The target is a galectin from the caecilian Microcaecilia unicolor, and the sequence used here may be a single domain of the protein. Galectins are a family of proteins that recognize β-galactoside sugars.

Target sequence: MATDSRISVDHRLNGILIPHSIVTILGKIKPDPDRLGIDFRKDNRNICFHFDVRFKGSKKIVCNNLKDDVYGIEEIKSDISPFSPGKTFKIDIECMEDCFKVSVDDNYLLTFNARMKPLKDINHINIWGDIEFSGCLITLK

The site spans several β-strands and their adjoining loops. It combines the target's aromatic Trp128 and Tyr71 with many charged residues, including Arg6, Arg35, Arg45, Arg54, Asp39 and Asp69. The binder is a nanobody of 115 residues that meets this surface with all three of its binding loops, CDR1, CDR2 and CDR3.

Starting nanobody: QLQLVESGGGLVQAGGSMRLSCAASRNIYFNIVGWHRQAPGKQRELVAKINIYGTYYADSVKGRFTISRDNTKNTVYLQMNSLKVEDTAVYYCAAKELGETKLYWGQGTQVTVSS

Backbone model:
């Protein structure tokens, strides 16, 4: 049980996230993971895109937003197979004004329609959970 | 399932300081943990909260109260400085999982500020 080894990385954006930006996250899932999460946040009370892989209990991917500390309606994908304990991963999130497109290891996973705009108000990307973090890269398509 | 136990309350003179502790029965790293208070005849209100992103404070306590946590001890603290009679209340620790709405509550600790 390595509870103190959990990571939380805050990648500050300073208004640089524009349409067609691709956020690439590289890492390795720990052998006995609980959760892996990526949040695109405006501030402390507002998350534009919450991407939450849950390995324990009901294994699922939960996507949502948080507006003024109130979560919206969950969008659930019940197959987490792209995310395997102990395996490396590459997550690509293409950011558009109207949606976020997520791919894992170059395979399409899901699209989350944007509920909170504009894209440039996203000031933080937080990567957290039971992973070994390797890097976060933002490129323009 | 998650049990929360508050401690550190008591009697203090106005202008004084007090530190509350909230001990959790298990790891709370991915929890949102908050302190709420309820004065006599008033509704319970959020005072401060902490999560993996940072902290939040009610306007009435900004600059006087500081929330912090020690994940190795599964404990969240509320440091209360420059206490006012209006801060008199029962203080409750509450926690929820990140991404969830269900709150777990402690039993509360009384804080009394005398003039």
């Amino acid at each position: 049980m390595a509870t103190d080894s959990r990571i939380s990385v805050d990648h500050r954006l300073n208004g640089i996230l524009i349409p067609h930006s691709i956020v690439t996250i590289l890492g390795k899932i720990k052998p006995d993971p609980d959760r892996l999460g990526i949040d695109f946040r405006k501030d402390n009370r507002n998350i534009c895109f919450h991407f939450d892989v849950r390995f324990k209990g009901s294994k699922k991917i939960v996507c949502n937003n948080l507006k003024d500390d109130v979560y919206g309606i969950e969008e659930i994908k019940s197959d987490i197979s792209p995310f395997s304990p102990g395996k490396t991963f590459k997550i690509d999130i293409e950011c558009m004004e109207d949606c976020f497109k997520v791919s894992v290891d170059d395979n399409y996973l899901l699209t989350f329609n944007a509920r909170m705009k504009p894209l440039k108000d996203i000031n933080h990307i937080n990567i957290w959970g039971d992973i070994e973090f390797s890097g976060c890269l933002i490129t323009l398509k | 399932q998650l049990q929360l136990v508050e401690s550190g309350g008591g009697l203090v003179q106005a202008g004084g300081s007090m530190r509350l502790s909230c001990a959790a029965s298990r790891n709370i790293y991915f929890n949102i943990v908050g302190w709420h208070r309820q004065a006599p005849g008033k509704q319970r209100e959020l005072v401060a909260k902490i999560n993996i992103y940072g902290t939040y404070y009610a306007d009435s306590v900004k600059g006087r109260f500081t929330i912090s946590r020690d994940n190795t001890k599964n404990t969240v603290y509320l440091q209360m400085n420059s206490l006012k009679v209006e801060d008199t209340a029962v203080y409750y620790c509450a926690a929820k999982e990140l991404g969830e709405t269900k709150l777990y509550w402690g039993q509360g600790t009384q804080v009394t500020v005398s003039s």

Numbering is sequential along each chain and follows no antibody scheme. Each mutant is made from, and compared with, the best design so far, called the template. All structures and changes in binding come from a predictive model, and none is measured.

## Mutant 1: Gly99Asn

Gly99, in the binder's CDR3, makes a backbone hydrogen bond to target Tyr71. With asparagine in its place, predicted binding is far weaker, and the starting design remains the template.

The mutant cannot be placed reliably on the target, so there are no new contacts to interpret. The loop may depend on glycine's small size or on backbone angles that other residues adopt less easily.

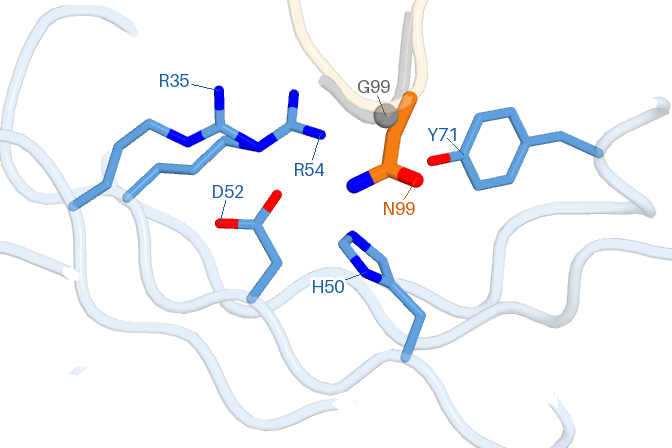
Gly99Asn is laid onto the template's pose, with the old residue in gray, the new one in orange, and target Arg35, His50, Asp52, Arg54 and Tyr71 in blue. The close-ups each come from a single predicted structure, whose polar contacts are dashed; only those that persist from model to model count as bonds in the text.

## Mutant 2: Thr101Ser

This substitution removes a methyl group from CDR3 residue Thr101, which has no consistent contact with the target. The modelled interface improves, and Ser101 enters the template.

The serine only grazes target Tyr71. Elsewhere, binder Tyr29 gains contact with target Asp4 and binder Thr72 with target Ala2, while binder Phe30 leaves target Gly129. Removing the branch may let the loop settle differently, but the local contacts do not explain the gain.

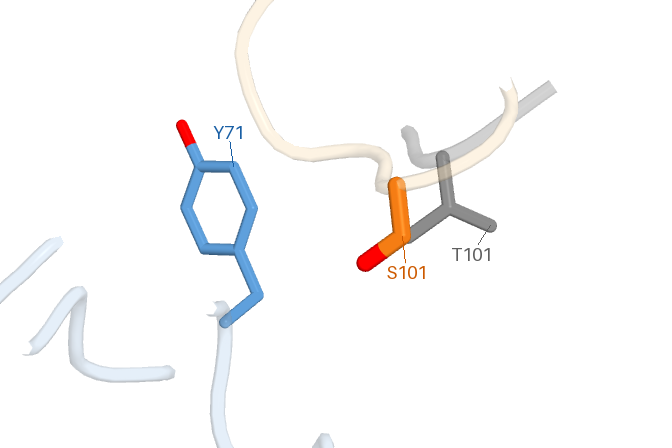
Thr101Ser is shown beside target Tyr71.

## Mutant 3: Tyr29Phe

In CDR1, Tyr29 lies against target Asp4 and Arg6 and hydrogen bonds to the backbone of target Ile7. Phenylalanine keeps the ring and drops the hydroxyl. Predicted binding is stronger, so the substitution is carried forward.

Phe29 retains only the contact with target Arg6, while its neighbour Phe30 regains target Gly129. The ring against arginine appears to be the useful feature, and the hydrogen bond may not repay the cost of taking a hydroxyl out of water.

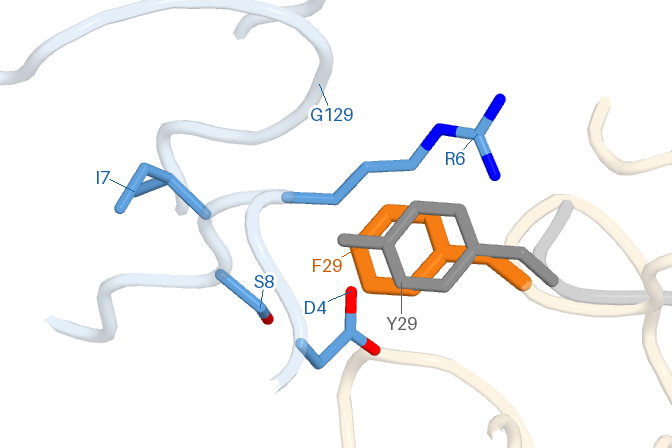
Tyr29Phe appears with target Asp4, Arg6, Ile7, Ser8 and Gly129.

## Mutant 4: Phe30Leu

Leucine replaces the CDR1 ring of Phe30, which touches target Arg6, Asp34, Arg35, Trp128 and Gly129. The modelled interface deteriorates, and the template keeps phenylalanine.

Leu30 still reaches both arginines and the tryptophan but loses the other contacts, and binder Ile52 loses its backbone hydrogen bond to target Ser8. A flat aromatic ring probably covers this broad patch better than a smaller, branched side chain.

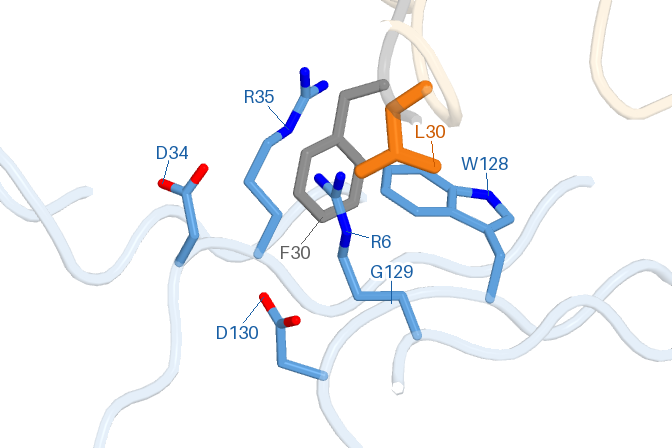
Phe30Leu is drawn among target Arg6, Asp34, Arg35, Trp128 and Gly129.

## Mutant 5: Lys96Gln

Lys96 of CDR3, which only brushes target Asp69, becomes a neutral glutamine. The result is stronger predicted binding, and this mutant becomes the template.

Gln96 makes only a marginal contact of its own, with target Tyr71. Shedding a charge that has no firm partner may help, though no new bond accounts for the outcome.

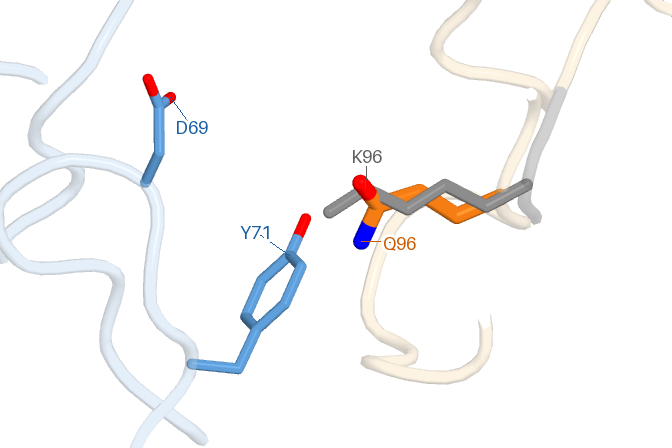
Lys96Gln is shown with target Asp69 and Tyr71.

## Mutant 6: Phe30Asp

Here a negative charge replaces binder Phe30, whose ring rests on target Arg6, Asp34, Arg35, Trp128 and Gly129. Predicted binding is much weaker, and the substitution is dropped.

Asp30 forms salt bridges with both arginines, but the ring's packing is gone. Binder Ile52 also loses its backbone bond to target Ser8, and binder Tyr53 its contact with target Ile47. Complementary charge seems a poor exchange for covering the tryptophan and the flat faces of the arginines.

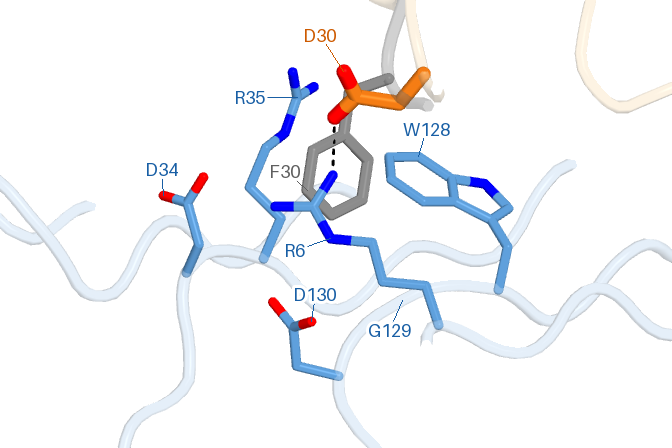
Phe30Asp appears among target Arg6, Asp34, Arg35, Trp128 and Gly129.

## Mutant 7: Gly99Met

Methionine adds a flexible, nonpolar side chain at binder Gly99, whose contact is a backbone hydrogen bond to target Tyr71. The modelled interface deteriorates sharply, leaving the template as it is.

Met99 keeps that bond and lies against target His50, Asn64, Asn65 and Tyr71. These added contacts do not explain the loss. One possibility is that accommodating a side chain strains the loop by more than the packing returns.

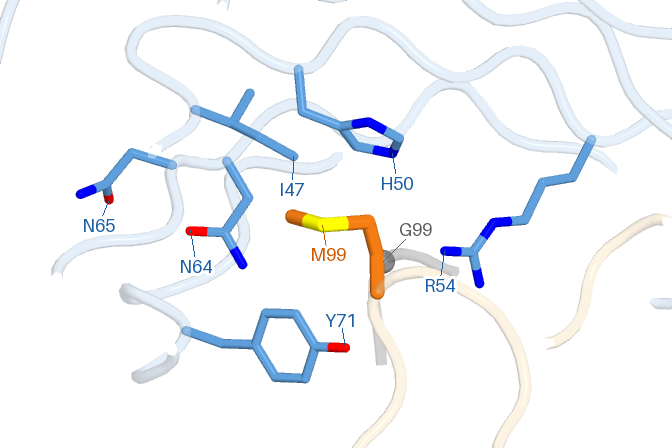
Gly99Met is drawn with target His50, Asn64, Asn65 and Tyr71.

## Mutant 8: Gly99Arg

The same binder glycine, bonded through its backbone to target Tyr71, now becomes a long, positively charged arginine. Predicted binding is far weaker, and Gly99 stays.

No dependable arrangement of the complex emerges. Bulk or lost backbone freedom is the likely cause, and nearby target Arg35 and Arg54 could add repulsion.

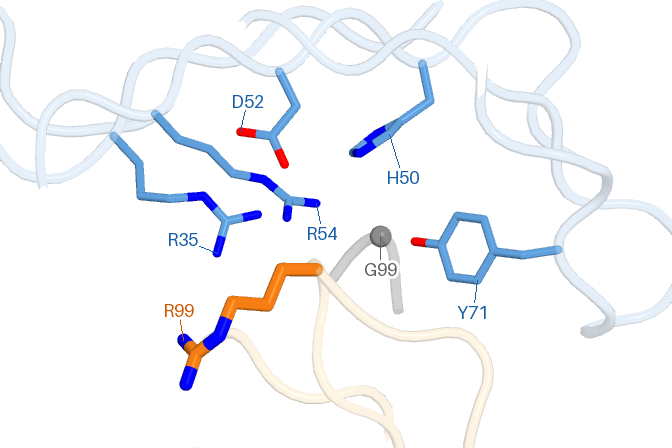
Gly99Arg is shown with target Arg35, His50, Asp52, Arg54 and Tyr71.

## Mutant 9: Tyr56Leu

Tyr56 in CDR2 rests against target Arg45. When leucine takes its place, the modelled interface deteriorates, so the tyrosine is retained.

Leu56 still touches that arginine. Binder Ile32 gains contact with target Tyr71, while binder Glu100 comes close to the like charge of target Glu74. An aromatic face probably suits arginine better than an aliphatic chain does, and the approach of two acids may add to the cost.

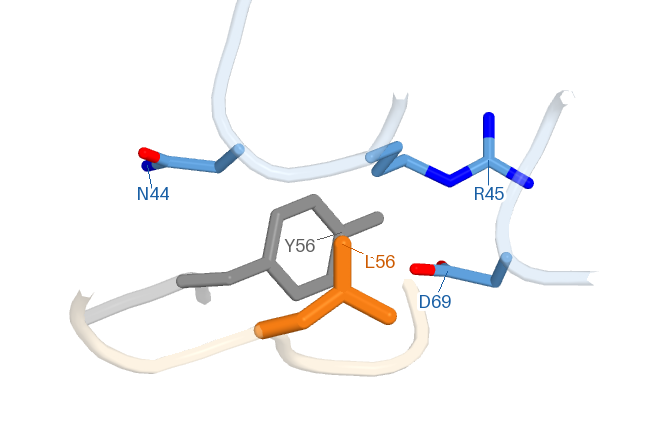
Tyr56Leu appears beside target Asn44, Arg45 and Asp69.

## Mutant 10: Ile52Leu

Ile52 of CDR2 sits on target Trp128 and makes a backbone hydrogen bond to target Ser8. Exchanging it for its isomer leucine leaves predicted binding about the same, and the template keeps isoleucine.

Leu52 preserves both interactions. This suggests that the exact branching matters little when size and nonpolar character are conserved.

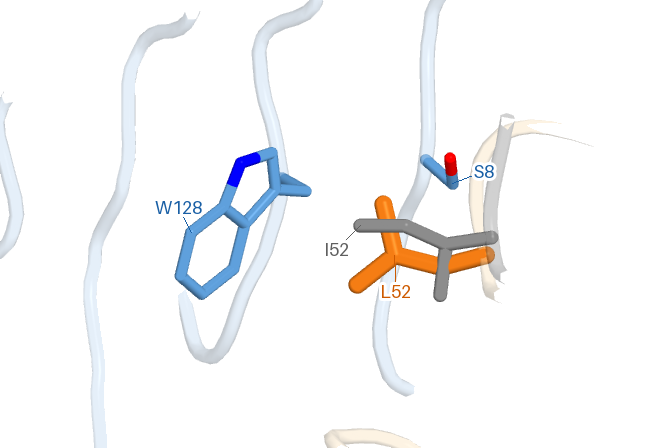
Ile52Leu is drawn with target Ser8 and Trp128.

## Mutant 11: Phe30Leu

Leucine again replaces binder Phe30, this time in a template carrying Gln96. The ring's partners are still target Arg6, Asp34, Arg35, Trp128 and Gly129. Predicted binding is weaker, and Phe30 remains.

Leu30 now reaches only target Arg6 and Trp128. The bond from binder Ile52 to target Ser8 and the contact of binder Tyr53 with target Ile47 also disappear. The repeated result supports the idea that the ring both fills its patch and helps seat CDR2.

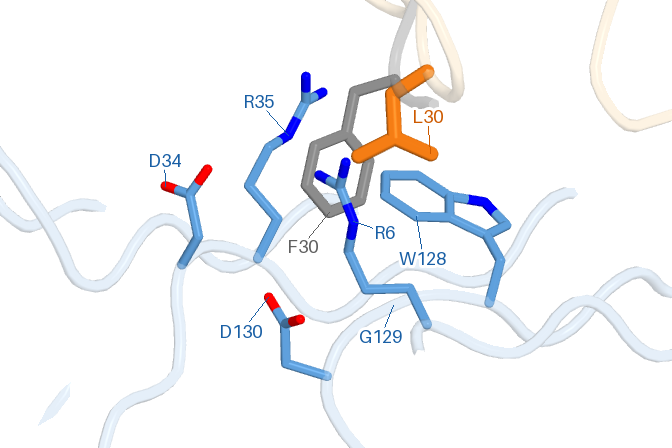
Phe30Leu is shown with target Arg6, Asp34, Arg35, Trp128 and Gly129.

## Mutant 12: Asn51Ser

Serine shortens CDR2 residue Asn51, which makes only glancing contact with target Asn44. The modelled interface improves, and Ser51 joins the template.

The serine has no lasting contact with the target. Its neighbour Ile52 now packs against target Ser8 instead of hydrogen bonding to it. Any benefit is therefore likely to be indirect, perhaps through a small adjustment of the loop.

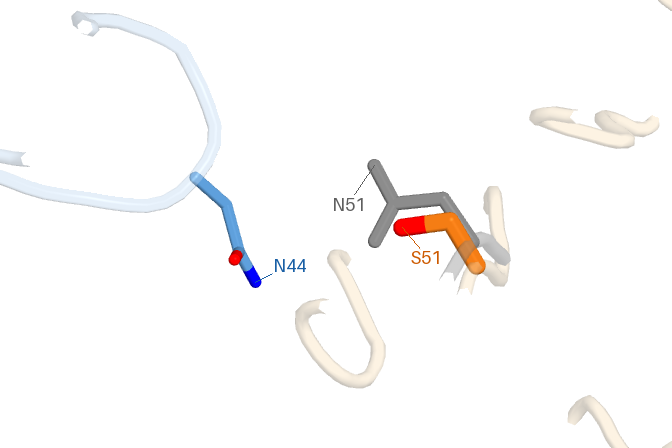
Asn51Ser appears next to target Asn44.

## Mutant 13: Leu98Arg

In CDR3, Leu98 leans on target Trp128 and makes a backbone hydrogen bond to target Arg35. With arginine here, predicted binding is much weaker, and the template is unchanged.

Arg98 keeps the backbone bond, adds another to target Arg54 and forms a salt bridge with target Asp39, but it leaves the tryptophan. Binder Asn27, Ile52 and Tyr53 lose interactions with target Arg6, Ser8 and Ile47, respectively, and binder Glu100 nears target Glu74. The new polar bonds apparently cannot offset a poorer fit across the site.

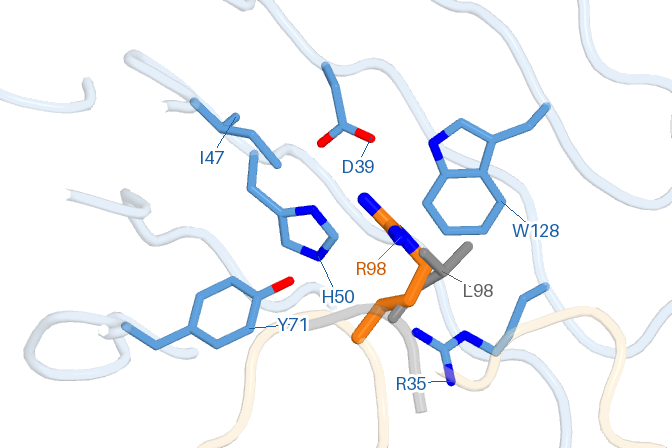
Leu98Arg is drawn among target Arg35, Asp39, Ile47 and Trp128.

## Mutant 14: Lys49Thr

Lys49 of CDR2, which forms a salt bridge with target Asp69, becomes a short, neutral threonine. The modelled interface deteriorates, so lysine stays.

Thr49 makes no steady contact. Binder Ile32 and Gln96 settle against target Tyr71, and the backbone of binder Leu98 bonds to target Arg54. However, binder Asn27, Phe30 and Ile52 lose their respective links to target Arg6, Gly129 and Ser8. The salt bridge may help orient the whole nanobody.

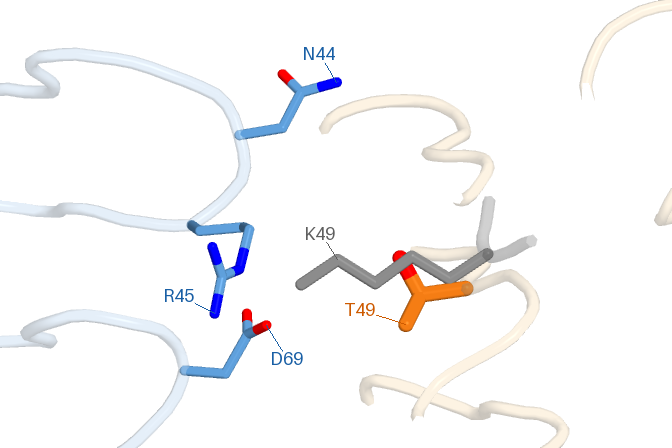
Lys49Thr is shown with target Asn44, Arg45 and Asp69.

## Mutant 15: Gly99His

Histidine puts a polar ring at binder Gly99, the backbone partner of target Tyr71. Predicted binding is far weaker, and the substitution is not kept.

His99 preserves the backbone bond, hydrogen bonds to target Asp39, His50 and Asp52, and presses against target His50, Asp52 and Trp128. As with methionine, the contacts look favourable and do not explain the outcome. Similar losses with such different side chains point to a need for glycine's size or flexibility.

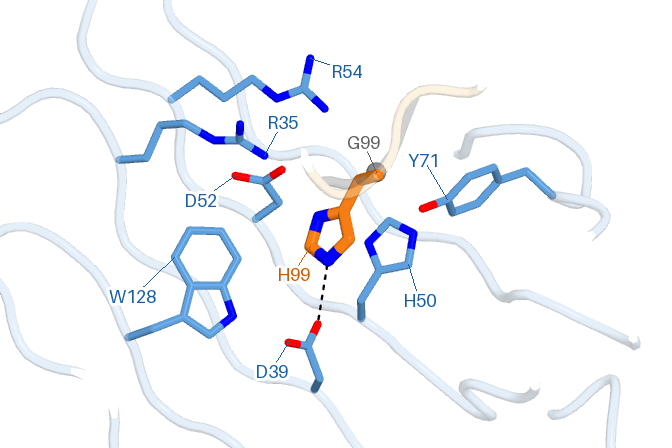
Gly99His appears with target Asp39, His50, Asp52, Tyr71 and Trp128.

## Mutant 16: Phe29Tyr

This substitution returns the hydroxyl to binder Phe29, which now touches target Arg6 and Ser8. The modelled interface deteriorates, and phenylalanine is retained.

Tyr29 stays on the arginine and again bonds to the backbone of target Ile7, but both it and binder Ile52 lose their packing with target Ser8. Binder Asn27 loses its bond to target Arg6. New contacts from binder Ile32, Leu98 and Gly99 do not compensate. The hydroxyl plausibly draws CDR1 into a less favourable position.

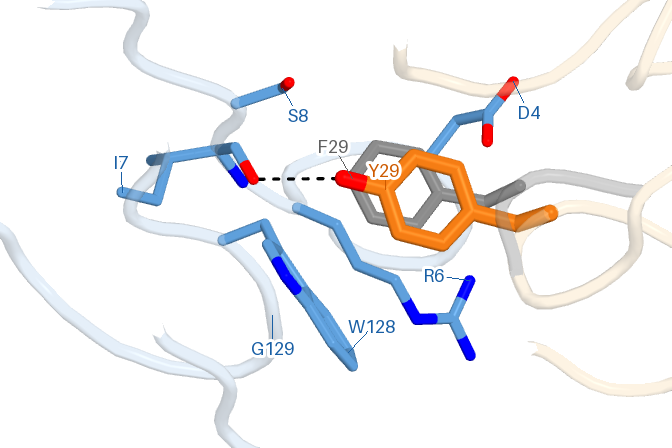
Phe29Tyr is drawn with target Asp4, Arg6, Ile7 and Ser8.

## Mutant 17: Leu98Pro

Proline replaces binder Leu98, whose side chain meets target Trp128 and whose backbone bonds to target Arg35. Predicted binding is much weaker, and leucine stays in the template.

Pro98 touches both residues, but its backbone bond goes to target Arg54, which binder Glu100 now also packs against. Binder Phe30, Ile52 and Tyr53 lose contact with target Asp34, Ser8 and Ile47, respectively. The rigid ring probably reshapes CDR3 and disturbs the seating of the other loops.

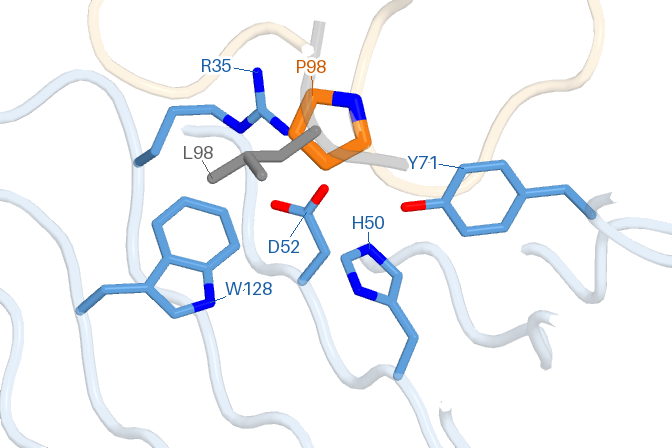
Leu98Pro is shown among target Arg35, His50, Asp52, Tyr71 and Trp128.

## The resulting design

The best design is mutant 12, which carries Tyr29Phe + Asn51Ser + Lys96Gln + Thr101Ser. Its predicted binding is far stronger than that of the starting nanobody, and its interface is modelled with confidence.

Final nanobody: QLQLVESGGGLVQAGGSMRLSCAASRNIFFNIVGWHRQAPGKQRELVAKISIYGTYYADSVKGRFTISRDNTKNTVYLQMNSLKVEDTAVYYCAAQELGESKLYWGQGTQVTVSS

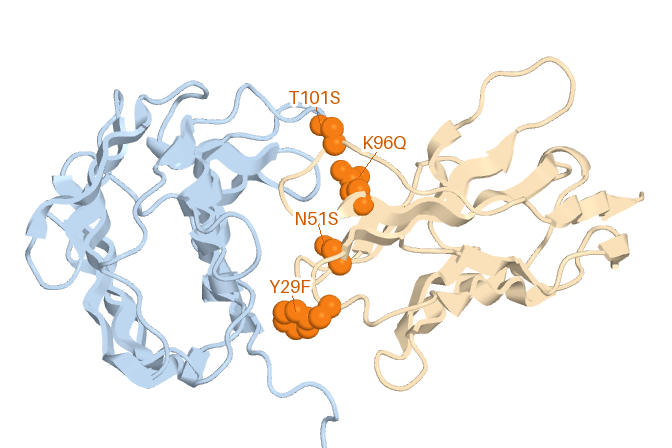
The whole complex shows the target in pale blue and the binder in pale orange, with side chains that differ from the start as orange spheres.

## What this target wants

The predictions favour nonpolar cover over target Trp128, supplied by binder Phe30, Ile52 and Leu98. Position 30 does best with an aromatic ring, position 98 prefers leucine to arginine or proline, and position 52 accepts isoleucine or leucine. Rings also suit the target's arginines, with binder Phe29 on target Arg6 and binder Tyr56 on target Arg45.

Among the polar interactions, the predictions favour keeping binder Lys49 paired with target Asp69, and binder Gly99 bonded to target Tyr71. Binder Asn27, Tyr53, Thr55, Glu97 and Glu100 bond to target Arg6, Asp39, Asn44, Arg35 and Arg54, respectively, though no mutant tests their importance. At binder positions 51, 96 and 101, which have little direct contact, the preferred residues are neutral and polar: serine, glutamine and serine.

The predictions argue against a side chain at binder position 99, a hydroxyl on the ring at 29, proline at 98, and trading nonpolar packing for a salt bridge at 30 or 98. At this site, preserving the fit of the loops appears to count for more than adding contacts.